Designing a nanobody against acylphosphatase

The target is acylphosphatase from Stappiaceae: MTQDPLTVHLLIEGRVQGVGYRAWCAEEAVARDLSGWARNLKTGAVEAVISGPSDTVVDMMDALWHGPALARVTSVSDLEPVEPATGRFTVRETV

The starting nanobody, numbered sequentially along its chain, is: EVQLLESGGGLVQPGGSLRLSCAASGFLFIVSFMSWVRQAPGKGPEWVSGIIVSSGKTYYARSVEGRFTISRDNSKNTLYLQMNSLRAEDTAVYYCAKGTKPDGDDEDGYFDHRGQGTLVTVSS

Predicted complex (target, then binder):
């Protein structure tokens, strides 16, 4: 089953820090065998890169709009394109 | 840069129908929340409908629910609004907007990125 790969570079805004978003995001990505990373920004947003088969990334997008139970996502928007990620999905340091 | 171009507006009689289109470019359509927002003469902007583009989950203001249908075609990066059973109070400039899912009463956030609009006039 071959699908075109998709990489998305995202800014996720709302009540998304202090609610377990990054850890939840990593768990959801690992469950789907997606690559990438998530981190907090000092602005209060979460930044993420997600790479994998296009249908799987699109399914992940629906999950990202919901987030973990305590999150309230108000915006998901794309940032500048980045190279596809490979390997295990990770959580990075706040910047 | 984000570009949104609305089309399909015009003059229609009450009870009539129109279909609006919005061609989108300069951003990743599939990750976005897209909306239609309208502004009647002399009034503030009113959010009409929105869609999570990835899943196709739709949202409607009470004033239009049952009469309007939002949709999209991801292969064409195009947002649509099918407007049926039009009424005089639907007369407005309709804008396609990229950005924020509504969360409370702040309609100004829906205009972060919008097109120039298309005029819909419902009159006998």
């Amino acid at each position: 089953m071959t699908q075109d790969p998709l990489t998305v570079h995202l800014l996720i805004e709302g009540r998304v820090q202090g609610v377990g978003y990054r850890a939840w995001c990593a768990e959801e990505a690992v469950a789907r065998d997606l690559s990438g990373w998530a981190r907090n920004l000092k602005t209060g947003a979460v930044e993420a890169v997600i790479s994998g088969p296009s249908d799987t990334v699109v399914d992940m997008m629906d999950a990202l709009w919901h987030g973990p139970a305590l999150a309230r996502v108000t915006s998901v928007s794309d940032l500048e394109p980045v190279e596809p990620a490979t390997g295990r999905f990770t959580v990075r340091e706040t910047v | 840069e984000v570009q949104l171009l609305e089309s399909g507006g015009g003059l229609v009689q009450p009870g009539g129908s129109l279909r609006l289109s919005c061609a989108a470019s300069g951003f990743l359509f599939i990750v976005s929340f897209m909306s239609w927002v309208r502004q009647a003469p002399g009034k503030g902007p009113e959010w009409v409908s929105g869609i999570i583009v990835s899943s196709g989950k739709t949202y409607y203001a009470r004033s239009v629910e049952g009469r309007f249908t939002i949709s999209r075609d991801n292969s064409k990066n195009t947002l649509y609004l099918q407007m049926n059973s039009l009424r005089a109070e639907d007369t407005a400039v309709y804008y396609c907007a990229k950005g924020t899912k509504p969360d409370g009463d702040d309609e100004d956030g829906y205009f972060d990125h919008r097109g120039q609009g298309t005029l819909v006039t419902v009159s006998s």

All structures and binding effects here come from computation, not measurement.

Round 1. The starting design is the baseline, meaning the best design so far. The mutation V31→A shortens a side chain in the binder's CDR1 loop that rests against target L10, M61 and D78. Predicted binding is much weaker, and the baseline stands. No reliable bound structure emerges, perhaps because alanine is too small to cover the nonpolar patch at L10 and M61.

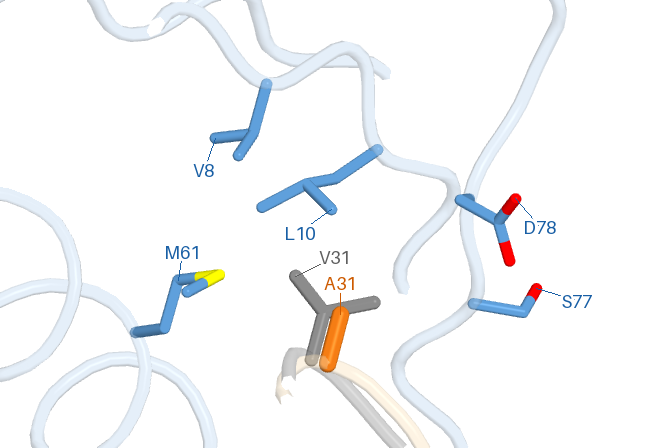
V31→A beside target V8, L10, M61, S77 and D78, with the old side chain gray, the new one orange and target residues blue. These views use one predicted model apiece and draw its polar contacts as dashes; some don't hold up in repeat predictions, and the text doesn't count them.

Round 2. F27→Y adds a hydroxyl to a CDR1 ring that only grazes target D78. Computed binding is essentially unchanged, so F27 stays. Tyrosine makes the same glancing contact, which suggests that the hydroxyl finds little to do at this edge of the site.

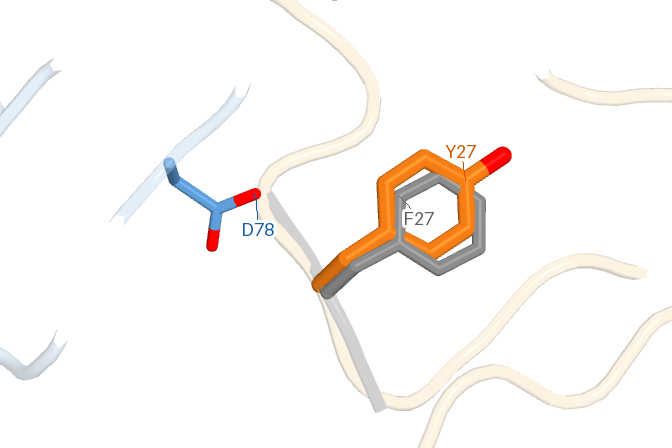
F27→Y beside target D78.

Round 3. Three mutations come together: F27→K in CDR1, and K98→R and D103→H in CDR3. The old residues lightly brush the target, F27 at D78, K98 at S77 and D78, and D103 at T74. The variant comes out far behind in the prediction and is dropped. It cannot be placed on the target with confidence, and such faint original contacts do not explain the loss or single out a cause.

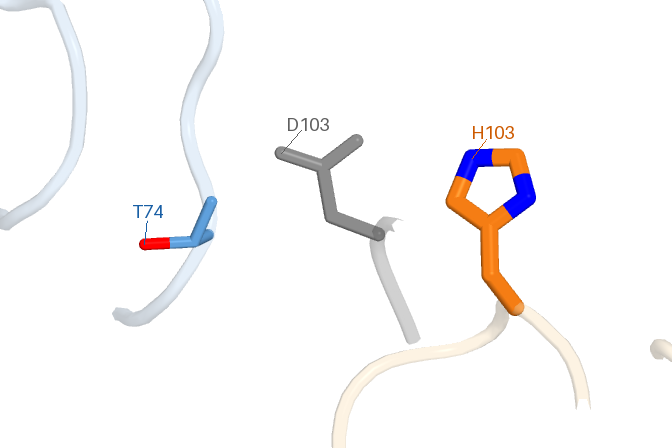
D103→H near target T74, with the variant laid onto the baseline's pose.

Round 4. S32→H in CDR1 is combined with D103→E and F111→Y in CDR3. Binder S32 just reaches target W65 and V76, binder D103 skims target T74, and F111 has no lasting contact. The predicted effect is positive, and all three enter the baseline. H32 now lies against target S77 and hydrogen-bonds to D78, E103 rests on target T74, and Y111 still makes no stable contact. Binder I30, V31 and K101 gain contacts with target M61, V76 and W65 respectively, while binder L28 leaves target V8. The longer reach of histidine and glutamate plausibly helps, though no mutation is tested alone.

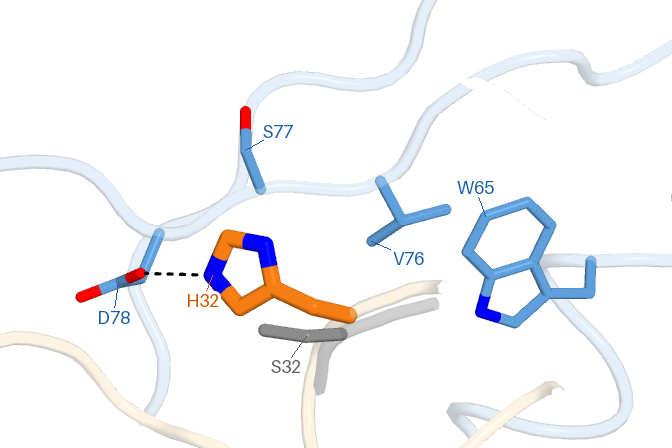
S32→H among target W65, V76, S77 and D78.

Round 5. V31→A is tried on the new baseline, where the valine touches target L10, M61, V76 and S77. Computed binding goes down sharply, and valine is retained. Again there is no dependable model of the complex, so the added contacts nearby apparently cannot replace valine's two methyl groups.

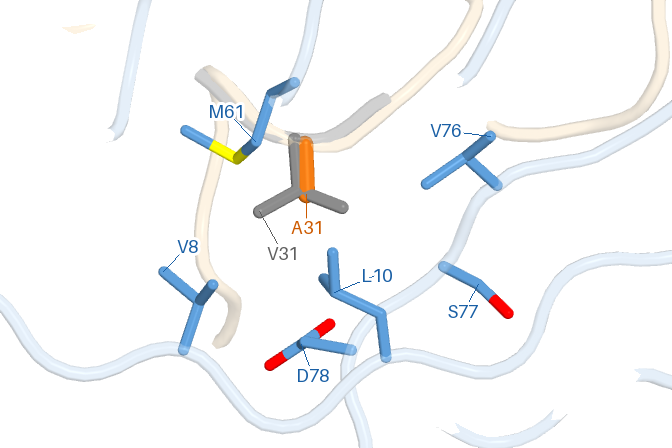
V31→A facing target V8, L10, M61, V76, S77 and D78.

Round 6. This round joins L28→R and V31→F in CDR1 with S55→Y in CDR2. L28 contacts target D78 and hydrogen-bonds to it through the backbone, V31 sits on target L10, M61, V76 and S77, and S55 touches and hydrogen-bonds to target D62. The modelled interaction gets much weaker, and none is kept. The binding arrangement is left uncertain. Three larger side chains could crowd the interface, but their effects cannot be separated.

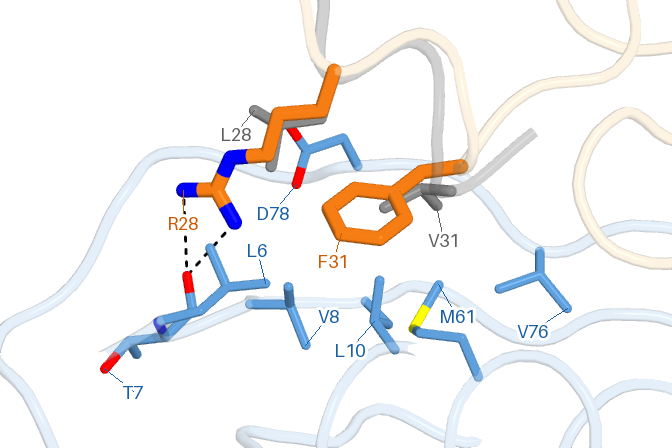
V31→F and L28→R near target residues including V8, L10, M61 and D78.

Round 7. S55→Q lengthens the CDR2 residue that hydrogen-bonds to target D62. Predicted binding is weaker, so serine remains. Glutamine still touches D62 but makes no hydrogen bond to it. A short side chain probably fits this spacing more comfortably.

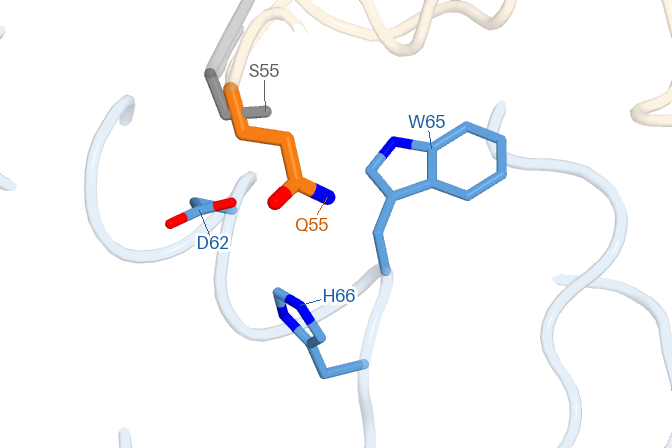
S55→Q beside target D62, W65 and H66.

Round 8. Y110→K replaces an aromatic ring with a positive charge at a CDR3 position that has no persistent target contact. This variant comes out ahead in the prediction and becomes the baseline. Lysine has no persistent contact either. Meanwhile binder S55 loses its hydrogen bond to target D62, and binder T100 loses contact with target T74. The contacts do not explain the gain, but they suggest that the S55 hydrogen bond is dispensable.

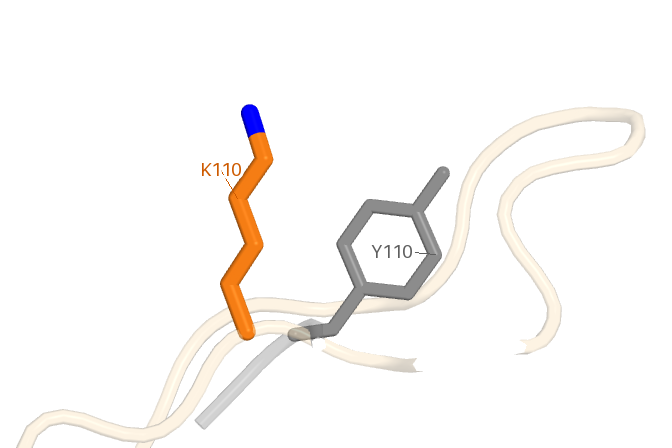
Y110→K, with no target residue close enough to be drawn.

Round 9. S54→D puts a carboxylate in CDR2, where serine lightly touches target V58, M61, D62 and W65. The predicted effect is strongly negative, and the mutation is discarded. No trustworthy bound structure is found. Repulsion from D62 is a likely cause, along with the cost of stripping water from a charge beside nonpolar groups.

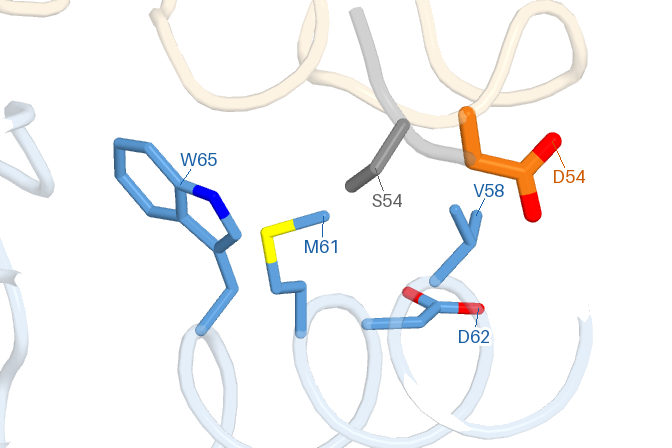
S54→D near target V58, M61, D62 and W65, overlaid on the baseline's pose.

Round 10. F33→V exchanges the CDR1 ring that leans on target W65 for a small branched side chain. Computed binding goes down steeply, so F33 stays. The variant has no well-defined position on the target. Valine is nonpolar too, but presumably lacks the reach and broad face needed to cover tryptophan.

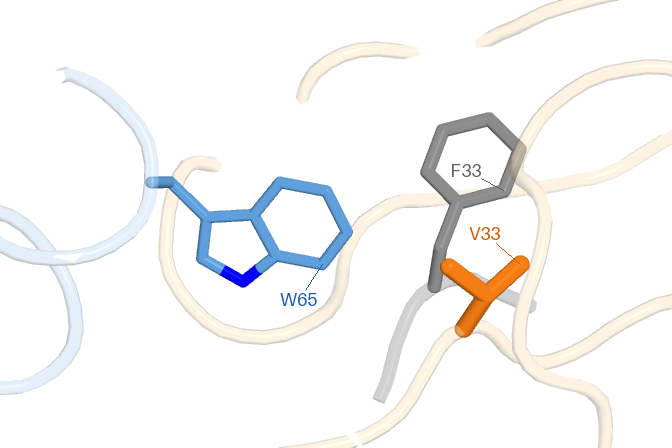
F33→V beside target W65.

Round 11. I30→D introduces a negative charge where CDR1 meets target V58 and M61. The variant falls far behind in the prediction and is set aside. Its complex cannot be modelled reliably. Aspartate is probably a poor partner for these two hydrophobic helix residues, which offer nothing to balance its charge.

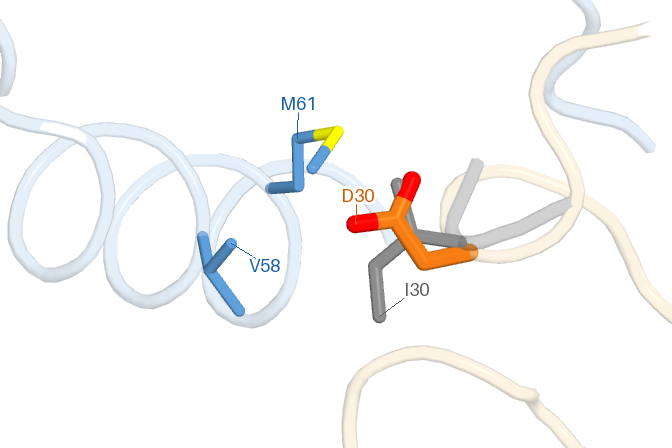
I30→D near target V58 and M61, superimposed on the baseline's pose.

Round 12. I52→M places a longer, unbranched side chain at a CDR2 position that presses against target W65. Predicted binding is much weaker, and isoleucine is kept. Methionine still touches W65. Binder V31 gains a backbone hydrogen bond to W65 and binder T100 regains target T74, while binder I30 loses target M61. These mixed changes do not readily account for so large a drop, though isoleucine's compact, less flexible shape may matter.

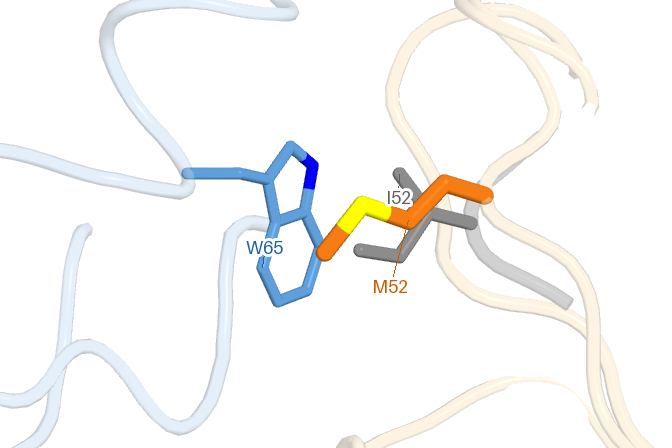
I52→M beside target W65.

Round 13. I30→L moves the branch point of the CDR1 side chain lying on target V58 and M61. The modelled interaction stays about level, and the baseline keeps I30. Leucine holds on to V58 but loses M61. Taken with the aspartate result, this suggests that nonpolar character matters more here than exact shape.

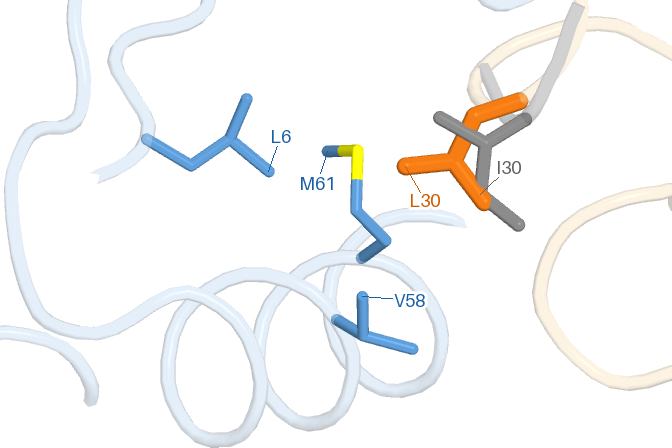
I30→L near target L6, V58 and M61.

Round 14. I52→W brings a double ring to the CDR2 contact with target W65. The predicted effect is large and negative, leaving the baseline as it is. No convincing bound arrangement appears, possibly because tryptophan overfills the space that isoleucine occupies.

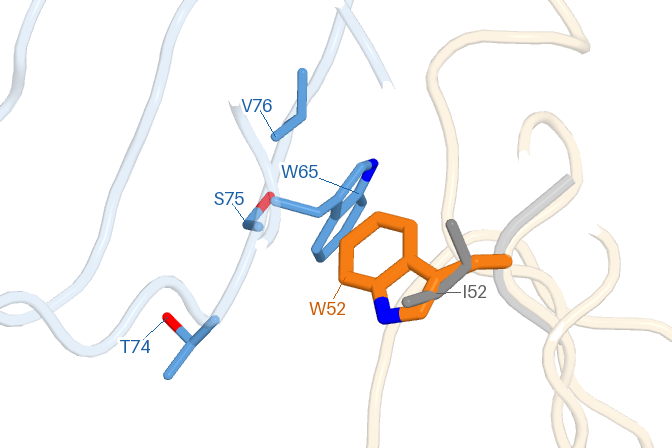
I52→W near target W65, T74, S75 and V76, laid onto the baseline's pose.

Round 15. F27→Y and V31→P in CDR1 accompany E103→G in CDR3. F27 grazes target D78, V31 nestles against target L10, M61, V76, S77 and D78, and E103 touches target R72 and T74. Computed binding goes far down, and all three are rejected. The variant cannot be confidently positioned. Since F27→Y is neutral in round 2, suspicion falls on proline, which may distort CDR1, and glycine, which removes the side chain beside R72.

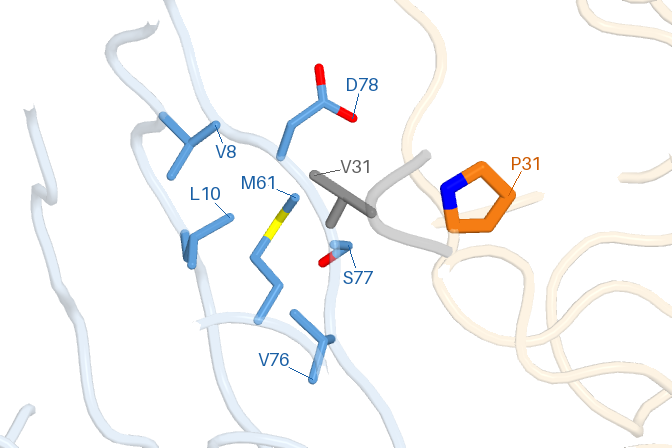
V31→P among target V8, L10, M61, V76, S77 and D78, overlaid on the baseline's pose.

Round 16. I52→F offers target W65 a single aromatic ring in place of its isoleucine neighbour in CDR2. The modelled interaction gets far weaker, so I52 remains. Phenylalanine touches W65, and binder V31 gains a backbone hydrogen bond to that residue. As with methionine, however, binder I30 loses target M61. All three replacements at position 52 reach farther than isoleucine and may disturb how the binder sits on the helix.

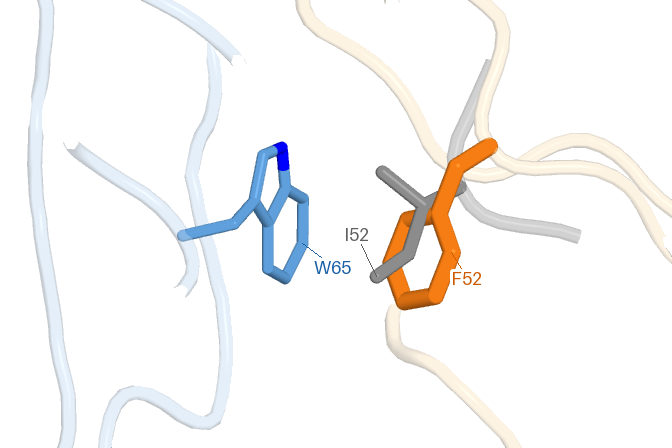
I52→F beside target W65.

Round 17. V31→F, now alone, enlarges the CDR1 residue in contact with target L10, M61, V76, S77 and D78. Predicted binding is far weaker, and valine stays. There is no reliable structure to inspect. With the alanine and proline variants also faring poorly, the site appears closely matched to valine's size and shape.

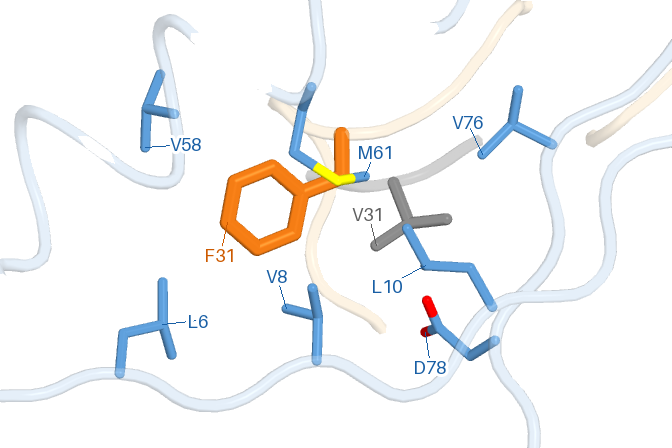
V31→F among target residues including V8, L10, M61, V76 and D78.

Round 18. G109→P restricts the backbone at a CDR3 position with no sustained target contact. Computed binding goes up, and the mutation joins the baseline. Proline makes no sustained contact itself, but binder V31 gains a backbone hydrogen bond to target W65. That bond also appears in two poorly performing variants at position 52, so it is unlikely to be the whole explanation. Proline may help hold CDR3 in a shape suited to binding.

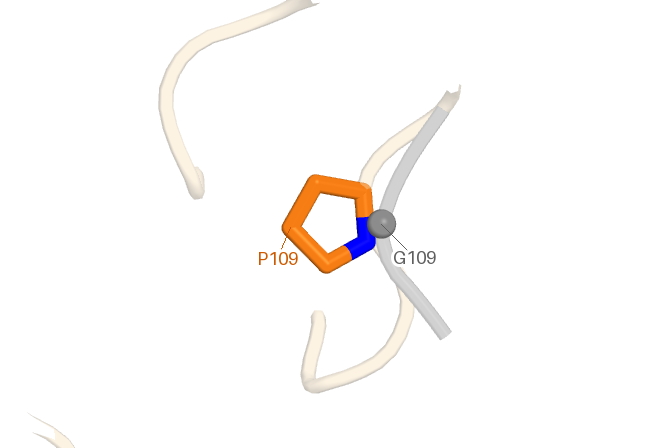
G109→P, with no target residue near enough to be shown.

The best design overall carries S32→H, D103→E, G109→P, Y110→K and F111→Y. Its predicted binding is much stronger than that of the starting nanobody, and its interface is modelled with moderate confidence.

The final sequence is: EVQLLESGGGLVQPGGSLRLSCAASGFLFIVHFMSWVRQAPGKGPEWVSGIIVSSGKTYYARSVEGRFTISRDNSKNTLYLQMNSLRAEDTAVYYCAKGTKPEGDDEDPKYDHRGQGTLVTVSS

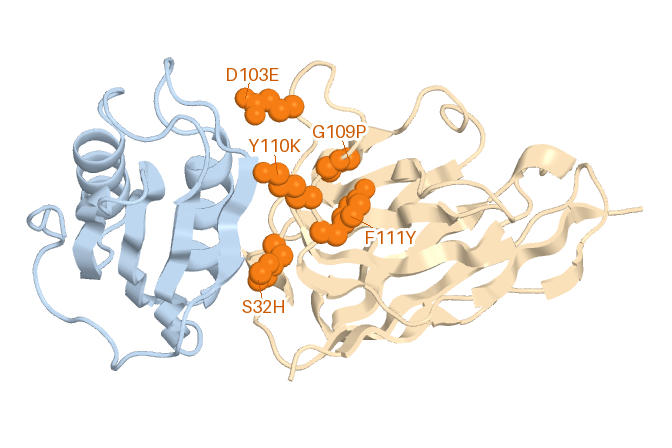
The whole final complex, with the target pale blue, the binder pale orange and side chains that differ from the start as orange spheres.

Against this target, the predictions favor closely fitted nonpolar side chains at the centre of the interface. Binder position 31 prefers valine against target L10, M61, V76 and S77, while position 30 accepts isoleucine or leucine beside target V58. Target W65 is best served by an aromatic ring at binder position 33 and a compact isoleucine at 52.

Polar contacts surround this core in the favored model. Binder H32 and L28 hydrogen-bond to target D78, the latter through the backbone. Binder K101 lies against target W65 and pairs backbone to backbone with T74, and binder E103 forms a salt bridge with target R72. Small serines are preferred at binder positions 54 and 55, near target D62. In CDR3, P109 and K110 improve predicted binding without stable contacts of their own.

The predictions argue against shrinking or enlarging binder V31, trading the F33 ring for a small side chain, lengthening residue 52 or 55, and placing a negative charge at 30 or 54.